A binder for this site on the dUTPase of Secundilactobacillus collinoides faced a mixed chemical problem. The surface was largely helical, with leucine and aromatic side chains lying among histidines, glutamines and charges of both signs. Covering such a surface takes water away from polar and nonpolar groups alike.

The target sequence was: MLSVALDLAKMLQTAIQRRNQFLYENDIAISSDETMRGNYVRLDVALAELANAMGWFELTTTPKTADEETTLRNAYLKAMDGFFQVAAKQTWSQLIVQSDDKLAALTSARKAKSLSQQYLSMKQFLYDAFLKHEQPAFEHAWHLFLKLGLVDLGFAGEELEQAFLAE

The starting design, a 68-residue minibinder, was: RRDDDDDGGLSEGVYIELWNLAFDVVDAMPDISTAVTLVRALWSVSSAADSDDSTAREVIQYVRDALQ

Computed backbone of the complex, before any changes:
């Protein structure tokens, strides 16, 4: 039986606590509506930065260095934080935690043949989530994102968890 | 109703197939709008309280035909 060690509940809680502490320490007060828009923009930017770190769409070839692998993991975790902040603000936090069965199903998937289609589909779901307030669309984007990290990028769950919790 | 865990649930194998097919749709469909529509159908079945394996297999087959 396959199992993925990734405590999404703990990571989500940590992300919320870090953001709240940052806002408190810096006396940042933002309206609820602007917070929501800002969270979606930050997630959108983080996904673009992740795509840049992955580089599949560039019309050049450059081998990745070891430093670029760490940069890639950190870009993935920054985007993951973006999902956490959107979910928390939208009151969709329950969608973040995945059962062992769902994680096992997710990790049985094949690597994508078209990262461009994966990326654009994820963005379409996120725009639907924001513009239409559509909870299932957010969940679909989240599943595509988890699959991207655990399957297409091949990150170990415990590596992601440990790096996220360490900062 | 409480003892009928499978009445509103899917077998593990069918659930896994729905998820993997959703990822395959996103990967293979040339039209993103169509891909999103098919993914919604697959995952709607996976989350519906009344879904059973027979219904899910009908949706799976419909989507597989669309991928051809």
């Amino acid at each position: 039986m396959l199992s993925v060690a990734l405590d999404l509940a703990k990571m989500l809680q940590t992300a919320i606590q870090r953001r709240n502490q940052f806002l408190y320490e810096n006396d940042i007060a933002i309206s609820s509506d602007e917070t929501m828009r800002g969270n979606y923009v930050r997630l959108d930017v983080a996904l673009a930065e992740l795509a840049n770190a992955m580089g599949w769409f560039e019309l050049t070839t450059t081998p990745k260095t070891a430093d670029e692998e760490t940069t890639l993991r950190n870009a993935y975790l920054k985007a993951m934080d973006g999902f956490f902040q959107v979910a928390a603000k939208q009151t969709w936090s329950q969608l973040i935690v995945q059962s062992d069965d769902k994680l096992a199903a997710l990790t049985s998937a094949r690597k994508a043949k078209s990262l461009s289609q994966q990326y654009l589909s994820m963005k379409q779901f996120l725009y639907d989530a924001f513009l239409k307030h559509e909870q299932p669309a957010f969940e679909h984007a989240w599943h595509l994102f988890l699959k991207l990290g655990l399957v297409d990028l091949g990150f170990a769950g415990e590596e992601l968890e440990q790096a996220f919790l360490a900062e | 109703r409480r003892d009928d865990d499978d009445d509103g649930g899917l077998s593990e194998g069918v659930y896994i197939e729905l998820w993997n097919l959703a990822f395959d749709v996103v990967d293979a469909m040339p039209d993103i709008s169509t891909a999103v529509t098919l993914v919604r159908a697959l995952w709607s079945v996976s989350s519906a309280a009344d879904s059973d394996d027979s219904t899910a297999r009908e949706v799976i087959q419909y989507v597989r035909d669309a991928l051809q």

Every structure and binding outcome here was predicted by computation, and none was measured.

At the start, the binder's first helix laid Trp19 and Phe23 against target Leu106 and His143, while its second helix brought Val36, Val39, Arg40 and Trp43 to the region around target Phe125 and His140. Each step mutated the parent, meaning the best design up to that point. Throughout, residues numbered 98 or higher are the target's.

Once Phe23→Asp was introduced, the binder was predicted to hold the target more loosely, and the parent stayed. Phe23 had rested against target Leu106, Ala109, His143, Leu144 and Lys147, whereas the variant could not be placed reliably. A short carboxylate was probably a poor substitute for a ring in this largely nonpolar setting.

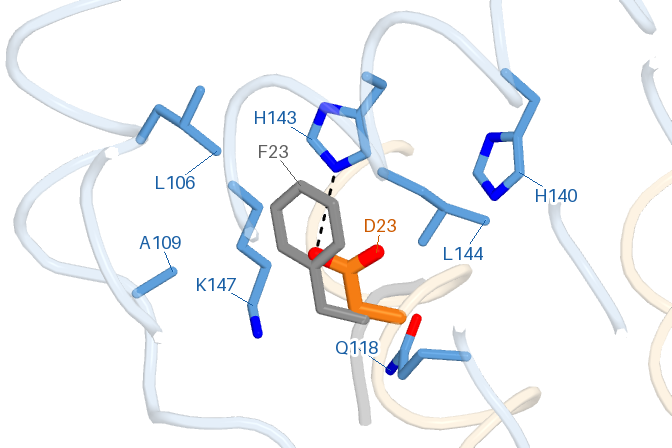
Phe23→Asp near target Leu106, Ala109, His143 and Leu144, with the old side chain gray, the new one orange and target residues blue. Each close-up shows one of several predicted models, with close polar atoms joined by dashes; the text follows the consensus of the predictions, so the two can differ.

Trp43→Phe in the binder: by prediction, likely a far better binder than the parent, which it replaced. The smaller ring kept target His140 but gave up His143. Elsewhere, binder Glu12 gained a hydrogen bond to Ser99, and Ile16 settled against Asp101 and Lys102, so the benefit may have come from a shift in how the first helix sat.

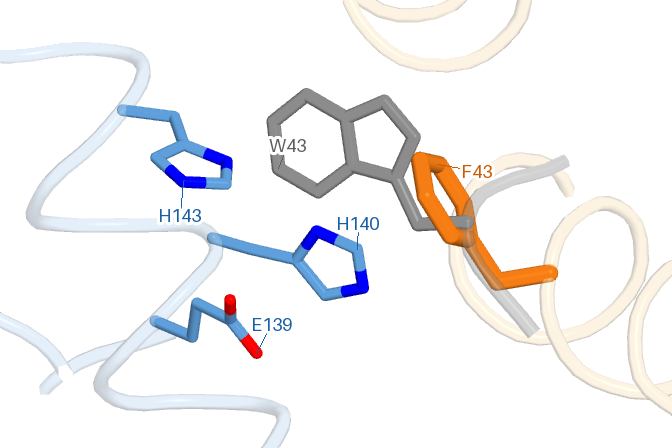
Trp43→Phe beside target Glu139, His140 and His143.

The binder was next changed by Val36→Ala. What followed for predicted binding was impairment, and the mutation was dropped. Valine had touched target Ser121, Gln124 and Phe125, while alanine reached only Phe125. In this particular parent, the lost packing apparently went uncompensated.

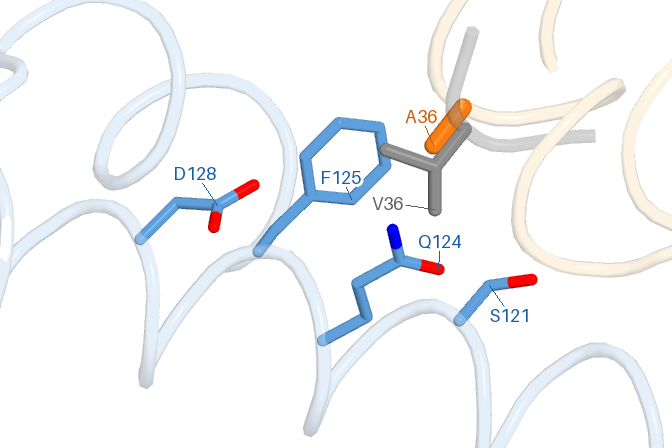
Val36→Ala with target Ser121, Gln124, Phe125 and Asp128.

Given Phe23→Tyr, Asp27→Asn, Pro30→Gln and Arg40→Asn, the variant was expected to fall far short of the parent in binding. No dependable arrangement of the complex emerged. In the parent, Asp27 had hydrogen-bonded to the backbone of target Lys113 and Ser114, and Arg40 had formed salt bridges with Asp128 and Glu134. Removing those charges while adding a hydroxyl to the enclosed Phe23 ring offered several possible causes, none isolated.

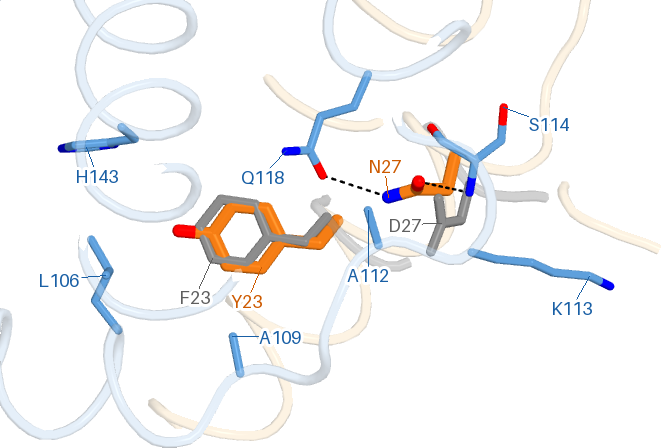
Phe23→Tyr and Asp27→Asn among target Leu106, Ala109, Lys113, Ser114 and Gln118.

Once Tyr15→Phe, Asn20→Gln, Val36→Ala and Phe43→Trp were made together, the binder was predicted to bind more tightly, and it became the parent. Tyr15 had only grazed target Lys102, but Phe15 lay against Asp101, Lys102 and Ala105. Gln20, a methylene longer than asparagine, hydrogen-bonded to the side chain and backbone of Ser108. Trp43 recovered His143, and Ala36 kept only Phe125. The gain belonged to the set, although it included a mutation that had lost alone and the reversal of one that had won.

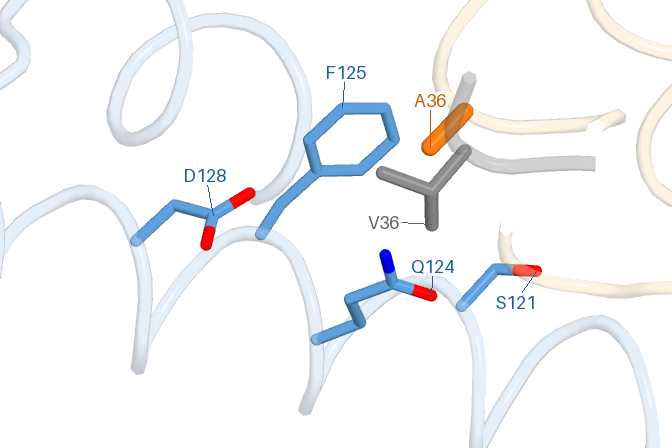
Val36→Ala facing target Ser121, Gln124, Phe125 and Asp128.

Ile32→His in the binder: likely a poorer binder than the parent, as modelled. Isoleucine had leaned on target Leu120 and Ser121, whereas histidine met Gln124 instead. A polar ring was presumably a less suitable neighbour for Leu120 than an aliphatic chain.

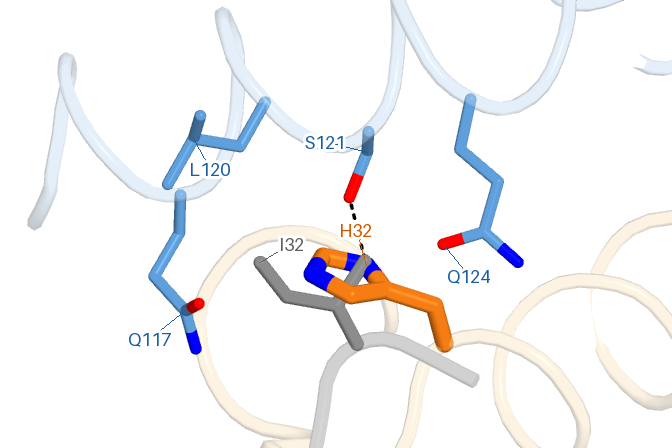
Ile32→His near target Gln117, Leu120, Ser121 and Gln124.

The binder was changed by Phe15→Trp, Trp19→Phe, Gln20→Asp and Met29→Phe. The computed consequence for binding was severe impairment. Trp15 retained only target Lys102, and Phe29 lost the backbone hydrogen bond that Met29 had made to Gln117. Asp20 traded the Ser108 bonds for a salt bridge with Arg110, while Phe19 kept the same partners as tryptophan. The new ion pair did not rescue the set, and blame could not be apportioned.

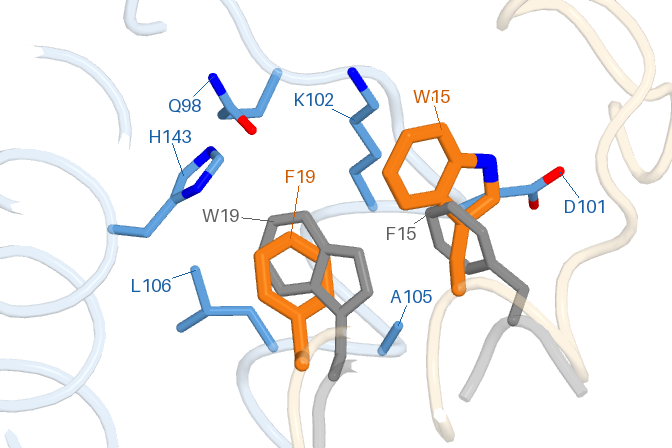
Trp19→Phe and Phe15→Trp with target Asp101, Lys102, Ala105, Leu106 and His143.

Given Ala36→Val, the variant was expected to fall well short of the parent in binding. Valine added contact with target Gln124, but binder Phe15 lost Asp101 and Ala105, and the backbone of Asp27 lost its bond to Gln117. The earlier preference for valine had therefore reversed. Extra bulk here may have disturbed the way the newer parent seated its first helix.

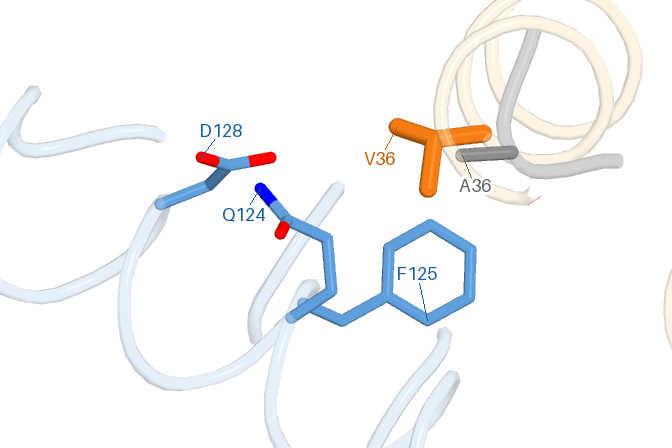
Ala36→Val beside target Gln124, Phe125 and Asp128.

With Phe15→Lys, Met29→Tyr, Ala36→Gln and Trp43→Tyr in place, the binder was predicted to bind far more loosely. Lys15 found no lasting partner, and Tyr43 left target His140 and His143 for Pro136 and Glu139. Tyr29 preserved the backbone bond to Gln117, and Gln36 added a hydrogen bond to Asp128. Lost aromatic packing on both helices plausibly outweighed that addition.

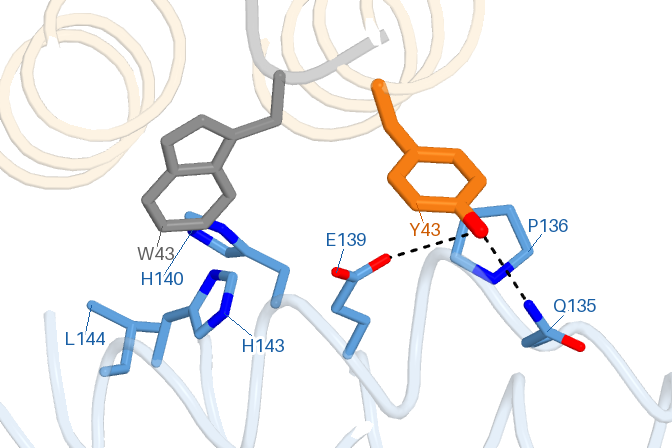
Trp43→Tyr among target Pro136, Glu139, His140 and His143.

Phe23→Trp, Ser33→Asp, Ala36→Lys and Arg40→Gln in the binder: a much poorer binder than the parent was predicted. Trp23 lacked the contacts with target His143 and Leu144, and Asp33 made no stable contact. Lys36 took over the salt bridges to Asp128 and Glu134 that position 40 had surrendered, but it also sat near the like charge of Lys132. Either the larger ring or the relocated charge could have contributed.

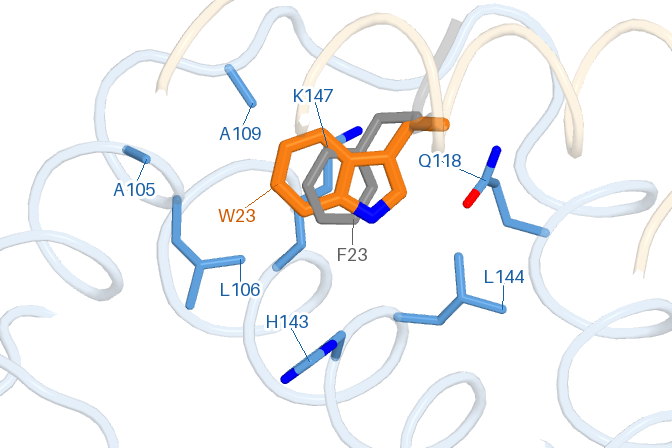
Phe23→Trp with target Leu106, Ala109, His143, Leu144 and Lys147.

The binder was changed by Phe15→Trp alone. What followed was a large impairment of predicted binding. Where phenylalanine had covered target Asp101, Lys102 and Ala105, tryptophan merely brushed Lys102, and binder Glu12 came close to the similarly charged Asp101. The indole seemed to fit this patch poorly despite its greater surface.

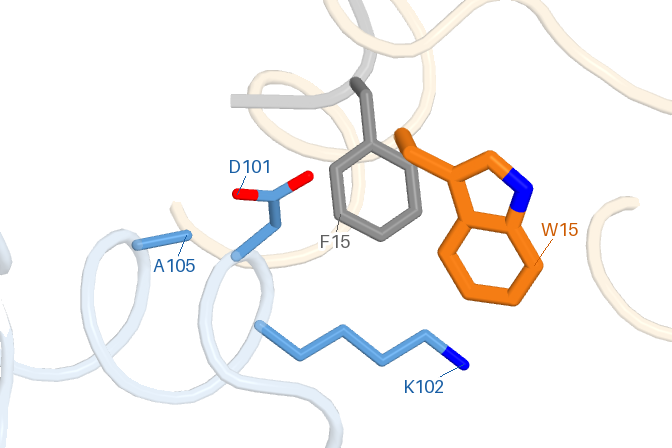
Phe15→Trp beside target Asp101, Lys102 and Ala105.

Given Phe15→His, the variant was expected to bind far less well than the parent. Histidine also made only glancing contact with target Lys102, and binder Trp19 lost Ala105. Excess size could not explain this result. Taken with tyrosine, tryptophan and lysine, it suggested that the patch suited a plain, nonpolar phenyl ring.

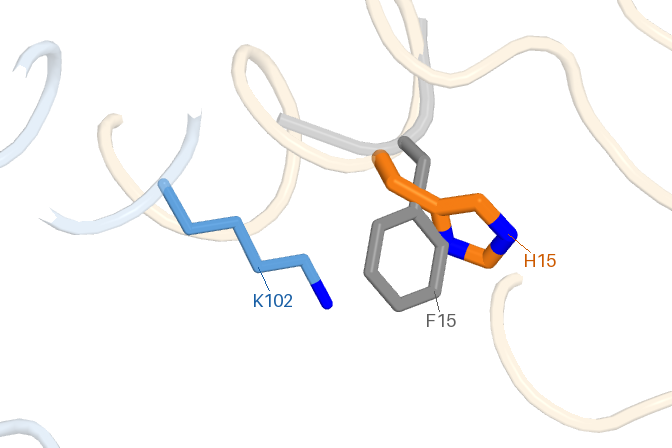
Phe15→His near target Lys102, with the old binder laid onto the new pose.

Once Arg40→Leu was introduced, the modelled binder held the target much more loosely. Arginine had lain along target Phe125 while pairing with Asp128 and Glu134, and leucine touched only Pro136. Binder Gln20 also lost its bonds to Ser108. This position appeared to need both a long chain for packing and a positive tip for the acids.

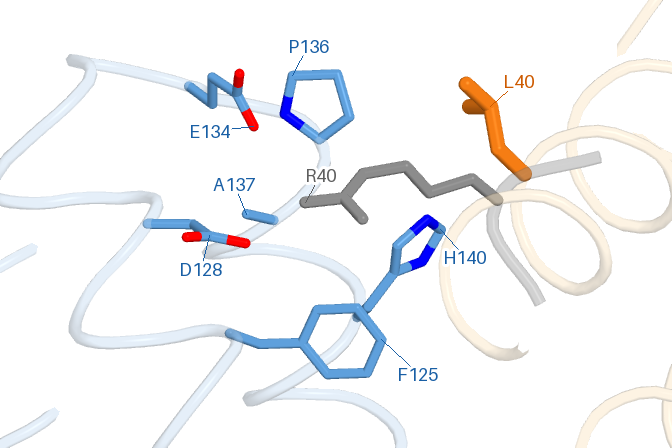
Arg40→Leu among target Phe125, Asp128, Glu134 and Pro136.

Trp43→Phe in the binder: likely far poorer than the parent in predicted binding. As before, phenylalanine kept target His140 and lost His143, and binder Glu12 gained a bond to Ser99. This time, however, Phe15 came away from Asp101 and Ala105, and Trp19 from Ala105. A shift that had helped the starting design may now have undone packing that the starting design never had.

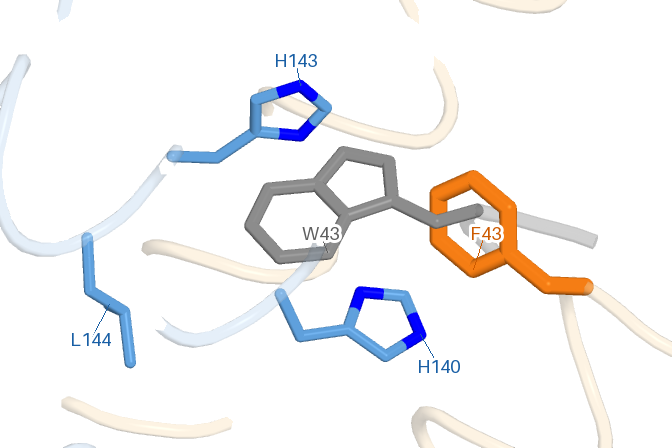
Trp43→Phe facing target His140, His143 and Leu144.

The binder was changed by Gln20→Val, and the computed result was sharply impaired binding. Valine touched target Ala109 but had no polar side chain to replace the hydrogen bonds to Ser108. Binder Phe15 and Trp19 lost contacts as well, suggesting that the glutamine helped hold the first helix in position.

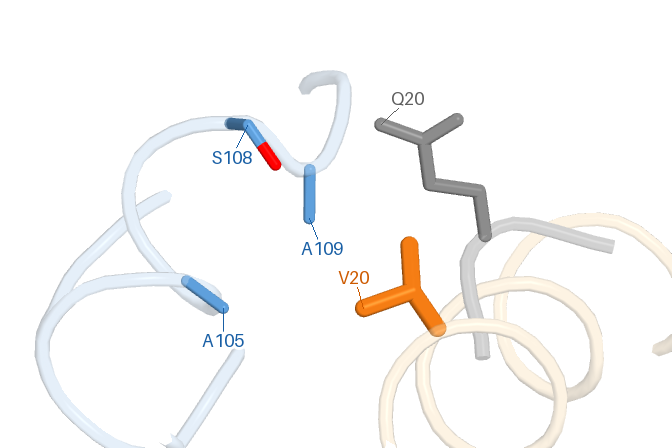
Gln20→Val with target Ala105, Ser108 and Ala109.

Given Ile32→Leu, the variant was expected to roughly equal the parent in binding, and isoleucine was retained. Leucine kept target Leu120 and let go of Ser121, with no changes elsewhere. An aliphatic chain of the same size apparently sufficed, regardless of where it branched.

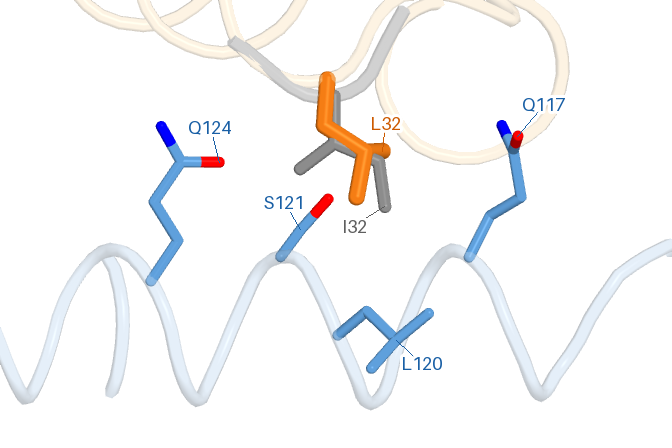
Ile32→Leu beside target Gln117, Leu120, Ser121 and Gln124.

Once Ser33→Asp was made on its own, the binder was predicted to bind more tightly, and the mutation was carried forward. Serine had scarcely reached target Gln124, whereas aspartate formed a hydrogen bond with it, probably as an acceptor for the amide. Only the contact of binder Ile32 with Ser121 was lost. The same mutation had earlier been part of a losing set, where this bond had not formed.

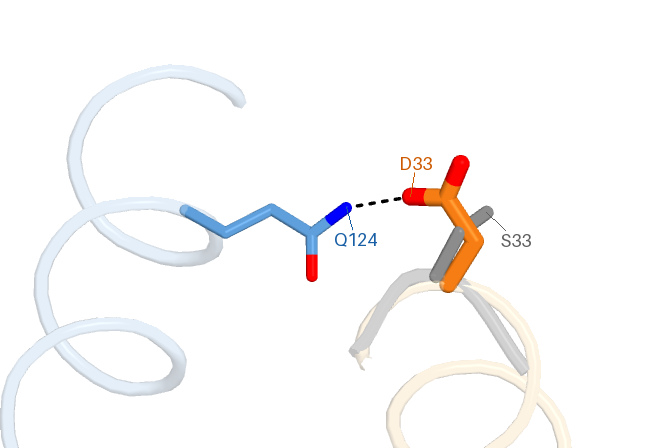
Ser33→Asp next to target Gln124.

Asp24→Trp in the binder: by computation, likely a far poorer binder than the parent. The salt bridge to target Arg110 gave way to a marginal touch. No other contacts changed, which made the lost charge pairing the simplest explanation.

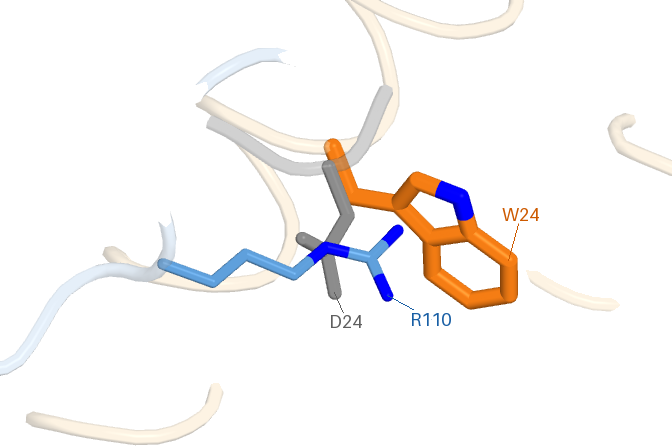
Asp24→Trp next to target Arg110.

The binder was changed by Ile32→Val. What followed for modelled binding was impairment, and the parent stayed. Valine kept target Leu120 and added Ser121 and Gln124, so the contacts did not readily explain the loss. Touching more residues was no guarantee of a better fit.

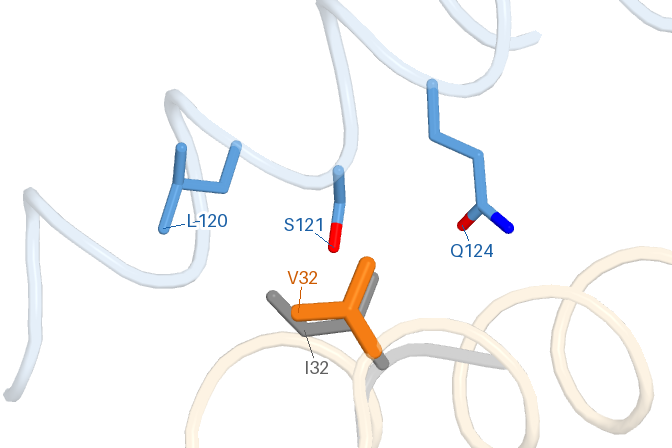
Ile32→Val with target Leu120, Ser121 and Gln124.

The best design overall came from the step that made Ser33→Asp alone. It differed from the start by Tyr15→Phe, Asn20→Gln, Ser33→Asp and Val36→Ala, with position 43 back at tryptophan. It was predicted to bind far better than the starting design, through a confidently modelled interface.

Its sequence was: RRDDDDDGGLSEGVFIELWQLAFDVVDAMPDIDTAATLVRALWSVSSAADSDDSTAREVIQYVRDALQ

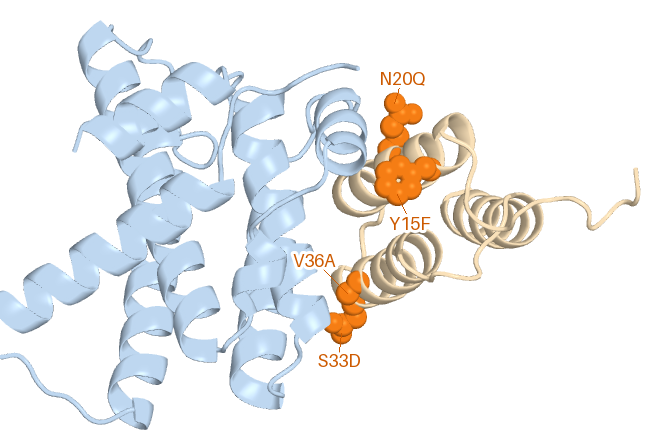
The whole final complex, with the target pale blue, the binder pale orange and side chains that differ from the start as orange spheres.

On the binder's first helix, the predictions favored aromatic packing flanked by matched polar groups. Phenylalanine suited position 15, against target Asp101, Lys102 and Ala105, and position 23, among Leu106, Ala109, His143, Leu144 and Lys147. Glutamine at 20 served Ser108, and aspartate at 24 served Arg110. Binder Trp19 packed between the phenylalanines and Asp27 engaged the target loop at Lys113 and Ser114, though neither was tested alone.

On the second helix, they favored isoleucine or leucine at 32 for target Leu120, aspartate at 33 for Gln124, and arginine at 40 for Phe125, Asp128 and Glu134. Alongside binder Phe15 and Gln20, they preferred a small alanine at 36 against Phe125 and a tryptophan at 43 spanning His140 and His143.

They disfavored a charge at 23, a larger or more polar ring at 15, histidine or valine at 32, and hydrophobic replacements for the polar residues at 20, 24 and 40. The preferences at 36 and 43 reversed as the rest of the binder changed, so those positions were best judged together with the first helix.